The target is a DUF2384 domain-containing protein from Gammaproteobacteria.

Target sequence: MTVSRGDFQLSPEQRRFRDLITPYSYLTRYWDWEARCLDEPGLEQAMGVFSHGERIMAAFFRNVWCGSDQAPLGLVDAVRTLDSEDLAIIVGWMRDPFFP

Starting minibinder sequence: SLPFTLEELAELLRLFIAGKVEEAERRIQELIKELTASEAKEVLKFLIKFSSENGITVAIIMAGNGKERRIKFRKGEKVIRVRIKVVPN

Predicted starting complex, target first:
């Protein structure tokens, strides 16, 4: 679309969130940025076929968007499962948190 | 159309802005608790526009297989959470 819908703009925190999740293409399809909306049932269905690391990243981004630990992350589980890039995303948010 | 006016909703959001967080949350929740799909769409469109114009971050979660919308509003450290149950026409 060459023109944005007229009255739409993400907040700075939501833009930070979008930038953070963008490399995770298997997750970003469940967010509608214009509507500022997460399709939670769609994400939950997809998680049924995610790898363990993908499920951890999905839970992380969902928790940050929702502002709550609806699906708590196991710290040891995350450390043992995630590669260094994924772990850096989570640690980075914990060190400098923002709330979308 | 809506069972309330959008201006009534705007006034409640102004209470939130003014720091009357619990009152705003309770009254907004009561106002929007059950809406048809068409009403919810109209309300959410308004909430997004008003929030953008007033420095409020609004985040929405579609839940309940499309029958629920959870809405988080944040301005600074102030947060309210409300829900719309989407009902049949």
């Amino acid at each position: 679309m060459t023109v944005s819908r007229g009255d739409f703009q993400l907040s700075p925190e939501q833009r930070r969130f979008r930038d953070l999740i963008t490399p995770y293409s298997y997750l970003t399809r469940y967010w509608d940025w214009e509507a500022r909306c997460l399709d939670e049932p769609g994400l939950e269905q997809a998680m049924g076929v995610f790898s363990h690391g993908e499920r951890i990243m999905a839970a992380f981004f969902r928790n940050v968007w929702c502002g709550s630990d609806q699906a708590p992350l196991g710290l040891v589980d995350a450390v043992r499962t995630l590669d260094s890039e994924d772990l850096a995303i989570i640690v980075g948010w914990m060190r400098d948190p923002f709330f979308p | 159309s809506l069972p309330f006016t959008l201006e009534e909703l705007a006034e409640l959001l102004r209470l939130f802005i003014a720091g009357k967080v619990e009152e705003a949350e309770r009254r907004i929740q009561e106002l929007i608790k059950e809406l048809t799909a068409s009403e919810a769409k109209e309300v959410l469109k308004f909430l997004i526009k008003f929030s953008s114009e007033n420095g409020i971050t609004v985040a929405i979660i579609m839940a309940g297989n499309g029958k629920e919308r959870r809405i988080k509003f944040r301005k600074g450290e102030k947060v309210i959470r409300v829900r719309i149950k989407v009902v049949p026409n």

All structures and binding effects described here are computed predictions, not laboratory measurements.

Q: With the starting binder as the baseline, what comes of mutating isoleucine 48 to valine and isoleucine 61 to valine?

A: The mutant is expected to be a stronger binder and becomes the baseline. Val48, in the binder's third helix, keeps contact with target Arg36 but lets go of Ala35. Val61, in the first strand, still rests against target Leu38 and Glu40 but no longer reaches Trp65 or Cys66. Smaller branched side chains may fit more comfortably, though neither mutation can be credited alone.

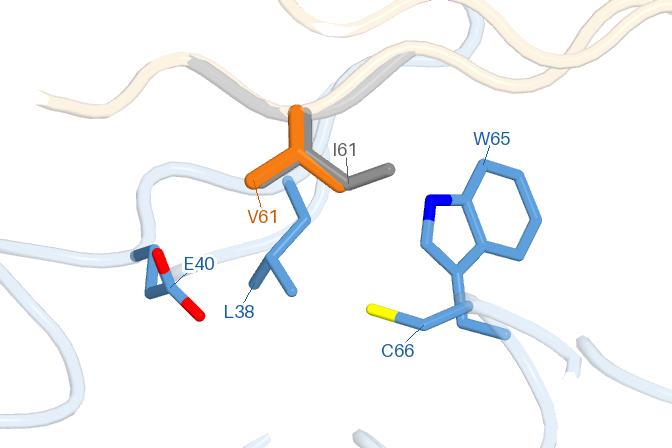
Isoleucine 61 to valine, with the old side chain gray, the new one orange, and target Leu38, Glu40, Trp65 and Cys66 blue. Here and below, any dashes link polar atoms that lie close in one sampled model; the text counts only contacts that most of the models share.

Q: How does the binder respond to valine 48 to glutamate plus serine 52 to glutamine, both in its third helix?

A: It underperforms in silico. Glu48 forms a salt bridge with target Arg36, but Gln52 gives up serine's hydrogen bond to that arginine and only grazes target Gln9. Binder Thr57 also loses its hydrogen bond to target Ser11. The new charge pair apparently cannot repay these losses.

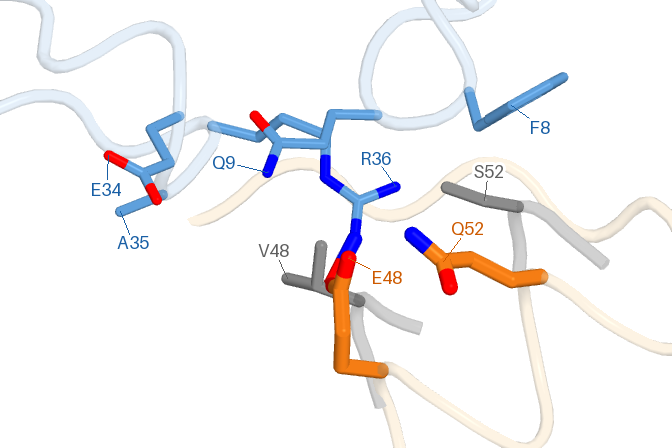
Valine 48 to glutamate and serine 52 to glutamine, near target Gln9, Ala35 and Arg36.

Q: What about valine 61 to tyrosine with methionine 62 to arginine, in the binder's first strand?

A: The pair is predicted to be highly deleterious. In the baseline, Val61 lies against target Leu38 and Glu40, and Met62 makes backbone hydrogen bonds with both. The mutant cannot be placed reliably on the target, so disruption of this pairing by a bulky ring is only a guess.

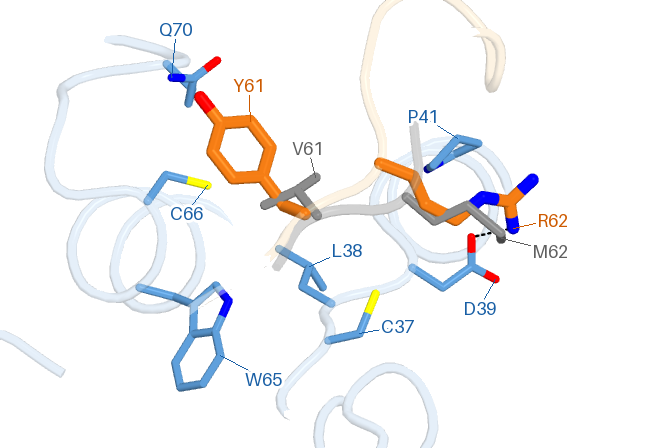
Valine 61 to tyrosine and methionine 62 to arginine, with target Leu38, Asp39, Trp65 and Cys66.

Q: What follows from alanine 63 to isoleucine in the binder's first strand and arginine 81 to lysine in its third?

A: This mutant is expected to be a much weaker binder. Ile63 presses against target Glu40, which alanine only brushes, and binder Arg70 loses its salt bridge to that glutamate. Lys81 lacks arginine's hydrogen bonds to the backbone of target Cys66 and Gly67. Crowding at Glu40 is a plausible cause, but the two mutations are not separated.

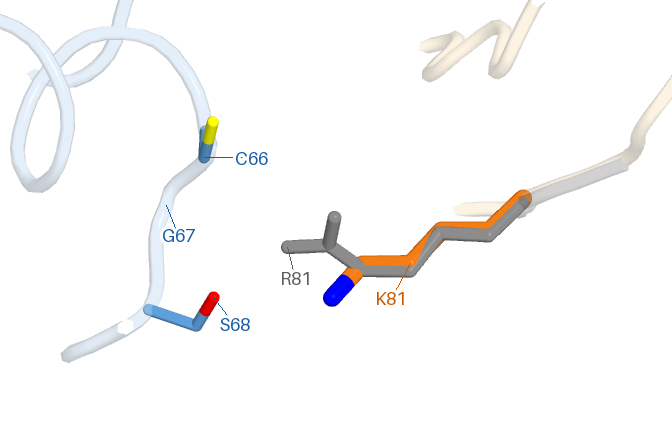
Arginine 81 to lysine, beside target Cys66, Gly67 and Ser68.

Q: Suppose the binder takes serine 52 to glutamine and, in its first strand, threonine 57 to glutamate. How does it fare?

A: The combination is predicted to destabilize the complex greatly. Glu57 loses threonine's hydrogen bond to target Ser11 and contact with Gln14, and sits near target Glu13, where like charges probably repel. Gln52 trades a hydrogen bond to target Arg36 for one to the Gln9 backbone. A new bond from binder Arg74 to the backbone of target Phe99 seems insufficient compensation.

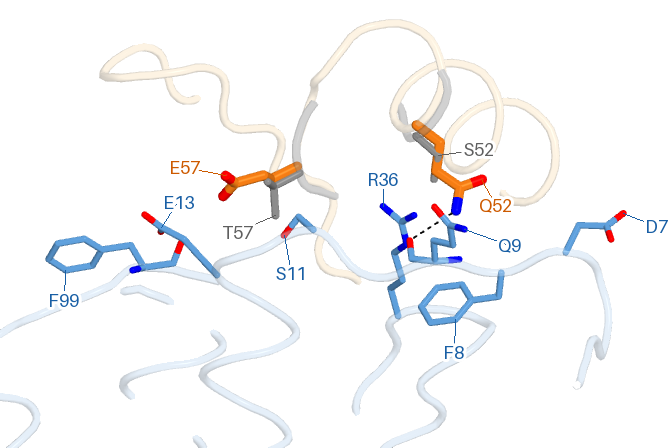
Threonine 57 to glutamate and serine 52 to glutamine, with target Gln9, Ser11, Glu13 and Arg36.

Q: And if serine 52 to glutamine accompanies lysine 72 to glutamine, in the binder's second strand?

A: In silico, the mutant underperforms by a wide margin. Lys72 donates hydrogen bonds to the backbone of target Trp65 and Pro100, which the shorter, neutral glutamine fails to do. Binder Thr57 and Arg81 lose their hydrogen bonds to the target too. Gln52 keeps a bond to target Arg36, so suspicion falls on position 72, although glutamine at 52 may share the blame.

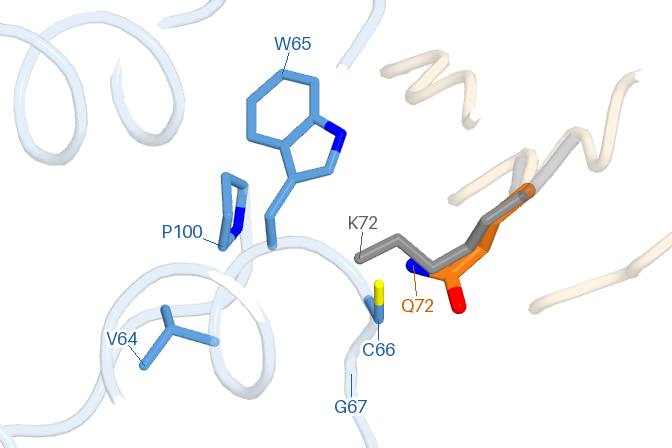
Lysine 72 to glutamine, near target Trp65, Cys66 and Pro100.

Q: What does valine 58 to tyrosine, in the binder's first strand, do alone?

A: It is predicted to be very harmful. The backbone hydrogen bond to target Gln14 survives, and the ring now leans on target Arg36. However, binder Val48 loses its contact with that arginine, Ser52 its hydrogen bond to it, and Thr57 its bond to target Ser11. The large ring seems to displace Arg36's existing partners.

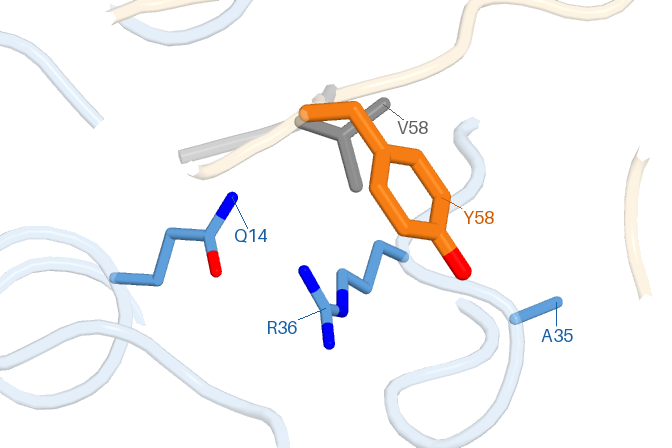
Valine 58 to tyrosine, with target Gln14, Ala35 and Arg36.

Q: How does a binder with serine 52 to glutamate and arginine 81 to histidine compare?

A: It outperforms the baseline in silico, and both mutations carry forward. Glu52 replaces serine's hydrogen bond to target Arg36 with a salt bridge. His81 scarcely meets target Cys66 and drops the bonds to the Cys66 and Gly67 backbone, so those appear dispensable here. The charge pair is the likelier source of the gain, though it is not tested alone.

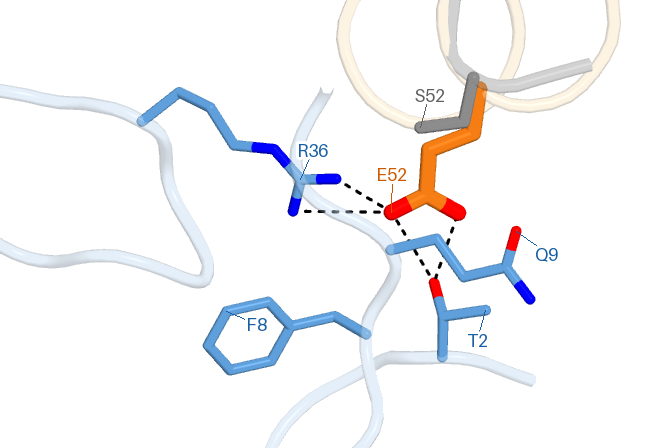
Serine 52 to glutamate, beside target Phe8, Gln9 and Arg36.

Q: What is the effect of arginine 69 to tyrosine, in the binder's second strand?

A: The mutation is predicted to be beneficial and joins the baseline. Neither side chain makes a lasting contact with the target, though binder Met62 now also touches target Pro41. A subtle shift in the binder's sheet is possible, but direct contacts do not explain the result.

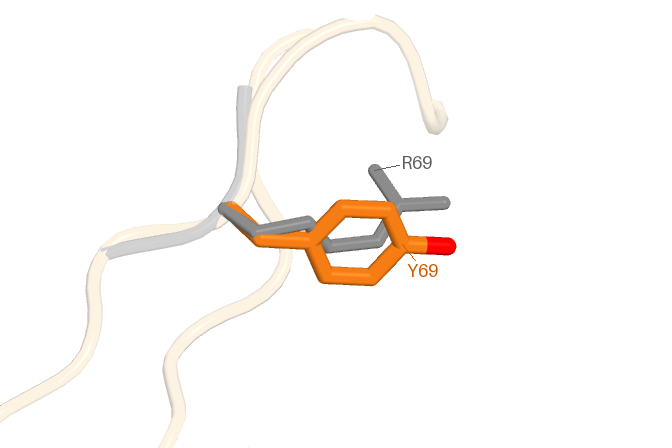
Arginine 69 to tyrosine, with no target residue close enough to be drawn.

Q: Where do valine 58 to tryptophan and methionine 62 to glutamate leave the binder?

A: A far weaker binder is expected. Like tyrosine, Trp58 settles against target Arg36 while binder Val48 loses it. Binder Glu52 also loses its baseline contact with target Phe8 and hydrogen bond to the Gln9 backbone. Glu62 no longer pairs with the backbone of target Leu38 and Glu40, perhaps repelled by the acidic Asp39 and Glu40. Either mutation could be costly.

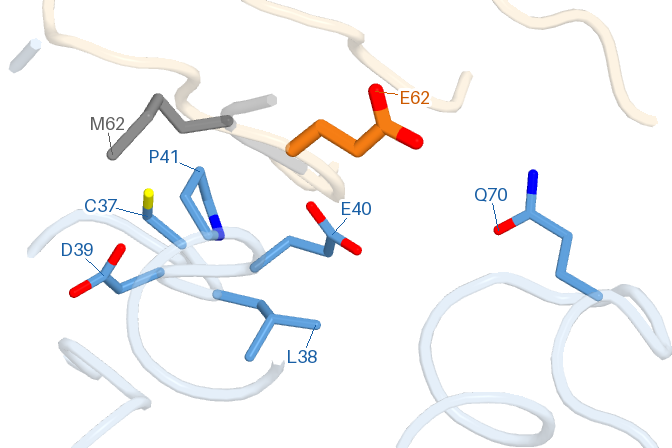
Methionine 62 to glutamate, with target Leu38, Asp39, Glu40 and Pro41.

Q: What if methionine 62 to arginine comes with leucine 12 to alanine, in the binder's first helix?

A: Together they are predicted to be neutral, and the baseline stays. Position 12 has no persistent target contact either way. Arg62 preserves the backbone pairing and exchanges methionine's packing against target Asp39 and Pro41 for a salt bridge to Asp39, seemingly an even trade. This tolerance points to Tyr61 as the likelier problem in the earlier mutant containing Arg62.

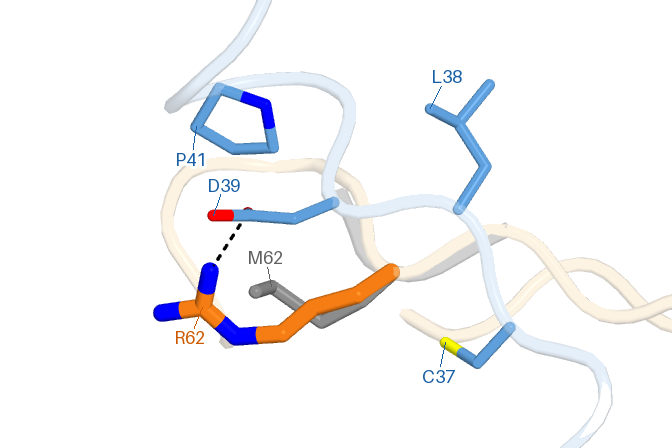
Methionine 62 to arginine, near target Leu38, Asp39 and Pro41.

Q: How does arginine 74 to methionine, in the binder's second strand, turn out?

A: It is predicted to be harmless, but brings no clear gain and is not kept. Both side chains lie against target Phe99, suggesting that this ring needs a long, flexible neighbor more than a positive charge.

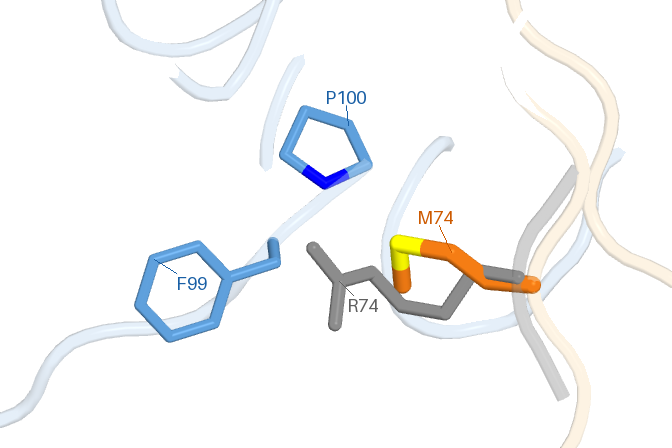
Arginine 74 to methionine, beside target Phe99 and Pro100.

Q: What results from alanine 59 to phenylalanine, in the binder's first strand, with arginine 74 to glutamate?

A: These mutations are predicted to destabilize the complex severely. In the baseline, Ala59 nestles against target Trp65 and Arg74 against target Phe99. No dependable bound arrangement emerges for the mutant, so its contacts offer no explanation. Phenylalanine may be too large, and glutamate may suit an aromatic face poorly.

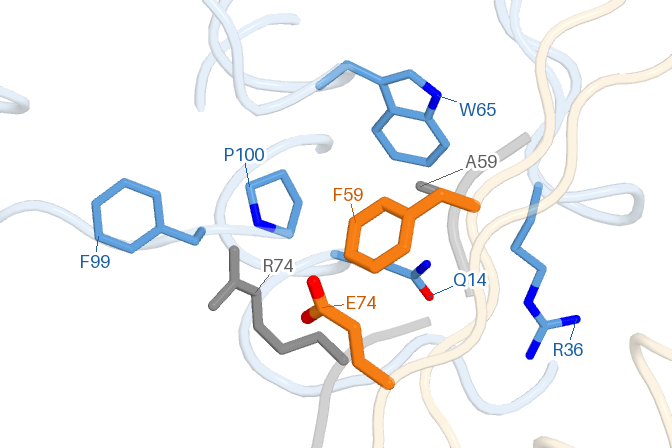
Alanine 59 to phenylalanine and arginine 74 to glutamate, with target Trp65, Phe99 and Pro100.

Q: What does threonine 57 to lysine do to the binder?

A: The mutant underperforms in silico. Lysine gains a salt bridge to target Glu13, a hydrogen bond to the Phe99 backbone and contact with Pro100, but forfeits the hydrogen bond to Ser11 and contact with Gln14. Glutamate here loses the same interactions, so threonine's compact fit may matter more than either charge.

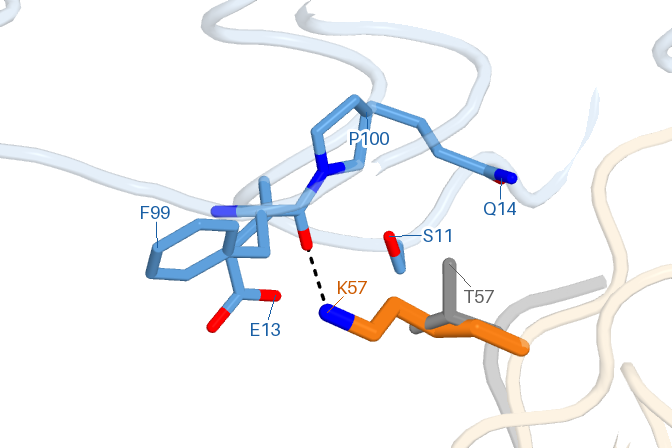
Threonine 57 to lysine, among target Ser11, Glu13, Gln14, Phe99 and Pro100.

Q: And arginine 70 to lysine, in the binder's second strand?

A: The effect is predicted to be neutral, and arginine stays. Lys70 loses the salt bridge to target Glu40 and only skims that residue and target Gln70. The bridge thus seems to add little, and its loss alone probably does not explain the earlier mutant containing Ile63.

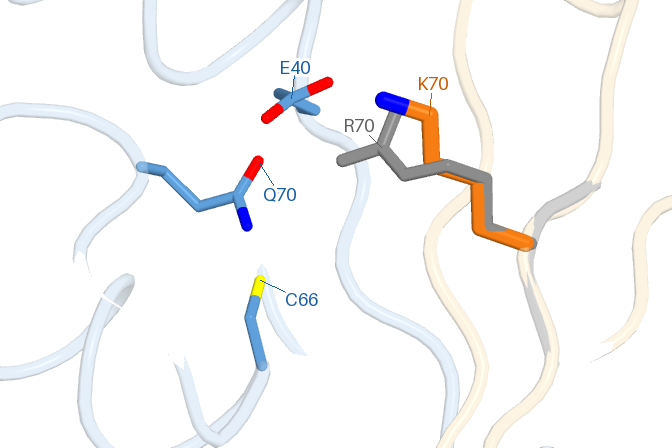
Arginine 70 to lysine, near target Glu40, Cys66 and Gln70.

Q: How does the binder fare with valine 58 to histidine and alanine 59 to asparagine?

A: The pair is predicted to be strongly deleterious. His58 retains the backbone bond to target Gln14, and Asn59 adds hydrogen bonds to the backbone of target Trp65 and Pro100. Yet binder Val48 parts from target Arg36, and binder Glu52 loses its contact with target Phe8 and its bond to Gln9. Larger residues on this strand may push the third helix out of position.

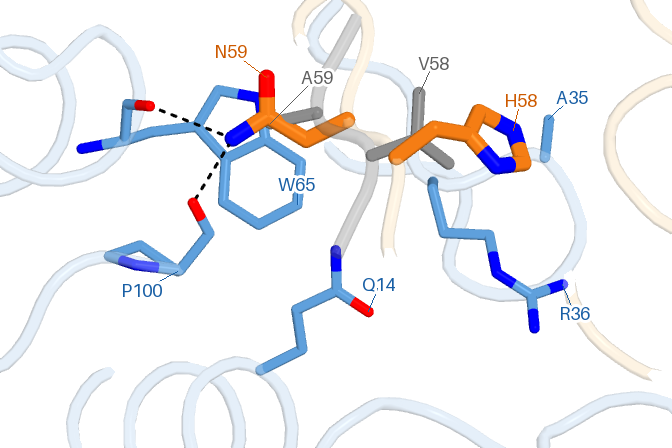
Valine 58 to histidine and alanine 59 to asparagine, with target Gln14, Arg36, Trp65 and Pro100.

Q: What happens with glutamate 52 to aspartate in the binder?

A: The mutant is expected to be a weaker binder. Asp52 keeps the salt bridge to target Arg36 and still touches Gln9, but loses the Phe8 contact and the hydrogen bond to the Gln9 backbone. Since the charge is unchanged, glutamate's extra reach appears to matter.

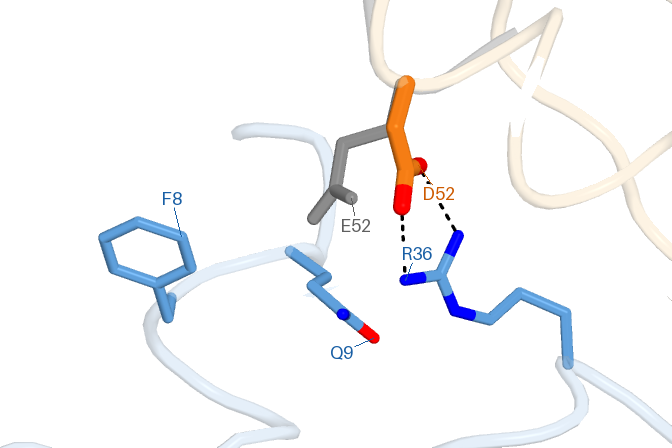
Glutamate 52 to aspartate, beside target Phe8, Gln9 and Arg36.

The best design in the series combines isoleucine 48 to valine, serine 52 to glutamate, isoleucine 61 to valine, arginine 69 to tyrosine and arginine 81 to histidine. It is expected to be a much stronger binder than the start, and its interface is modelled with confidence.

Final sequence: SLPFTLEELAELLRLFIAGKVEEAERRIQELIKELTASEAKEVLKFLVKFSEENGITVAIVMAGNGKEYRIKFRKGEKVIHVRIKVVPN

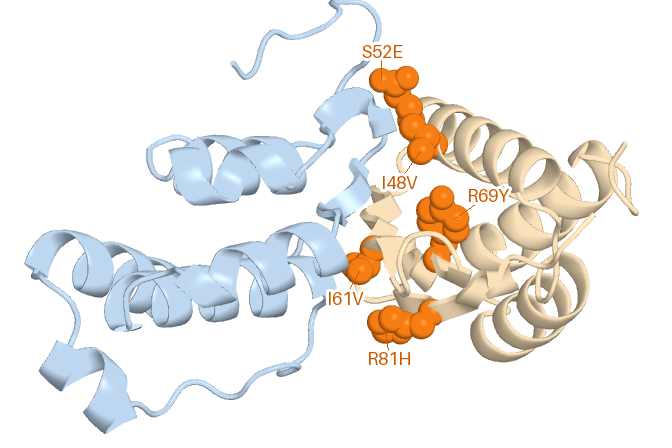
The final complex, with the target pale blue, the binder pale orange and side chains that differ from the start as orange spheres.

The predictions favor a binder whose first strand pairs, through the backbone of Ile60 and Met62, with target Arg36, Leu38 and Glu40. Compact side chains suit much of this strand: Thr57 to hydrogen bond with target Ser11, Ala59 against target Trp65, and valines at 58 and 61. From the third helix, Val48 and Glu52 hold target Arg36, with the glutamate long enough to reach target Phe8 and the Gln9 backbone as well. Binder Lys72 supplies hydrogen bonds to the backbone of target Trp65 and Pro100. Binder positions 62 and 74 accept methionine or arginine, 70 accepts arginine or lysine, and tyrosine is favored at 69 for unclear reasons.

The same predictions argue against rings at binder position 58, long charged residues at 57 and a shorter acid at 52. On the less certain evidence of paired mutations, they also discourage bulk at 59, 61 or 63, glutamine at 52 or 72, and glutamate at 48, 62 or 74. Throughout, they tend to favor preserving the strand pairing and its neighboring contacts over adding a new bond at their expense.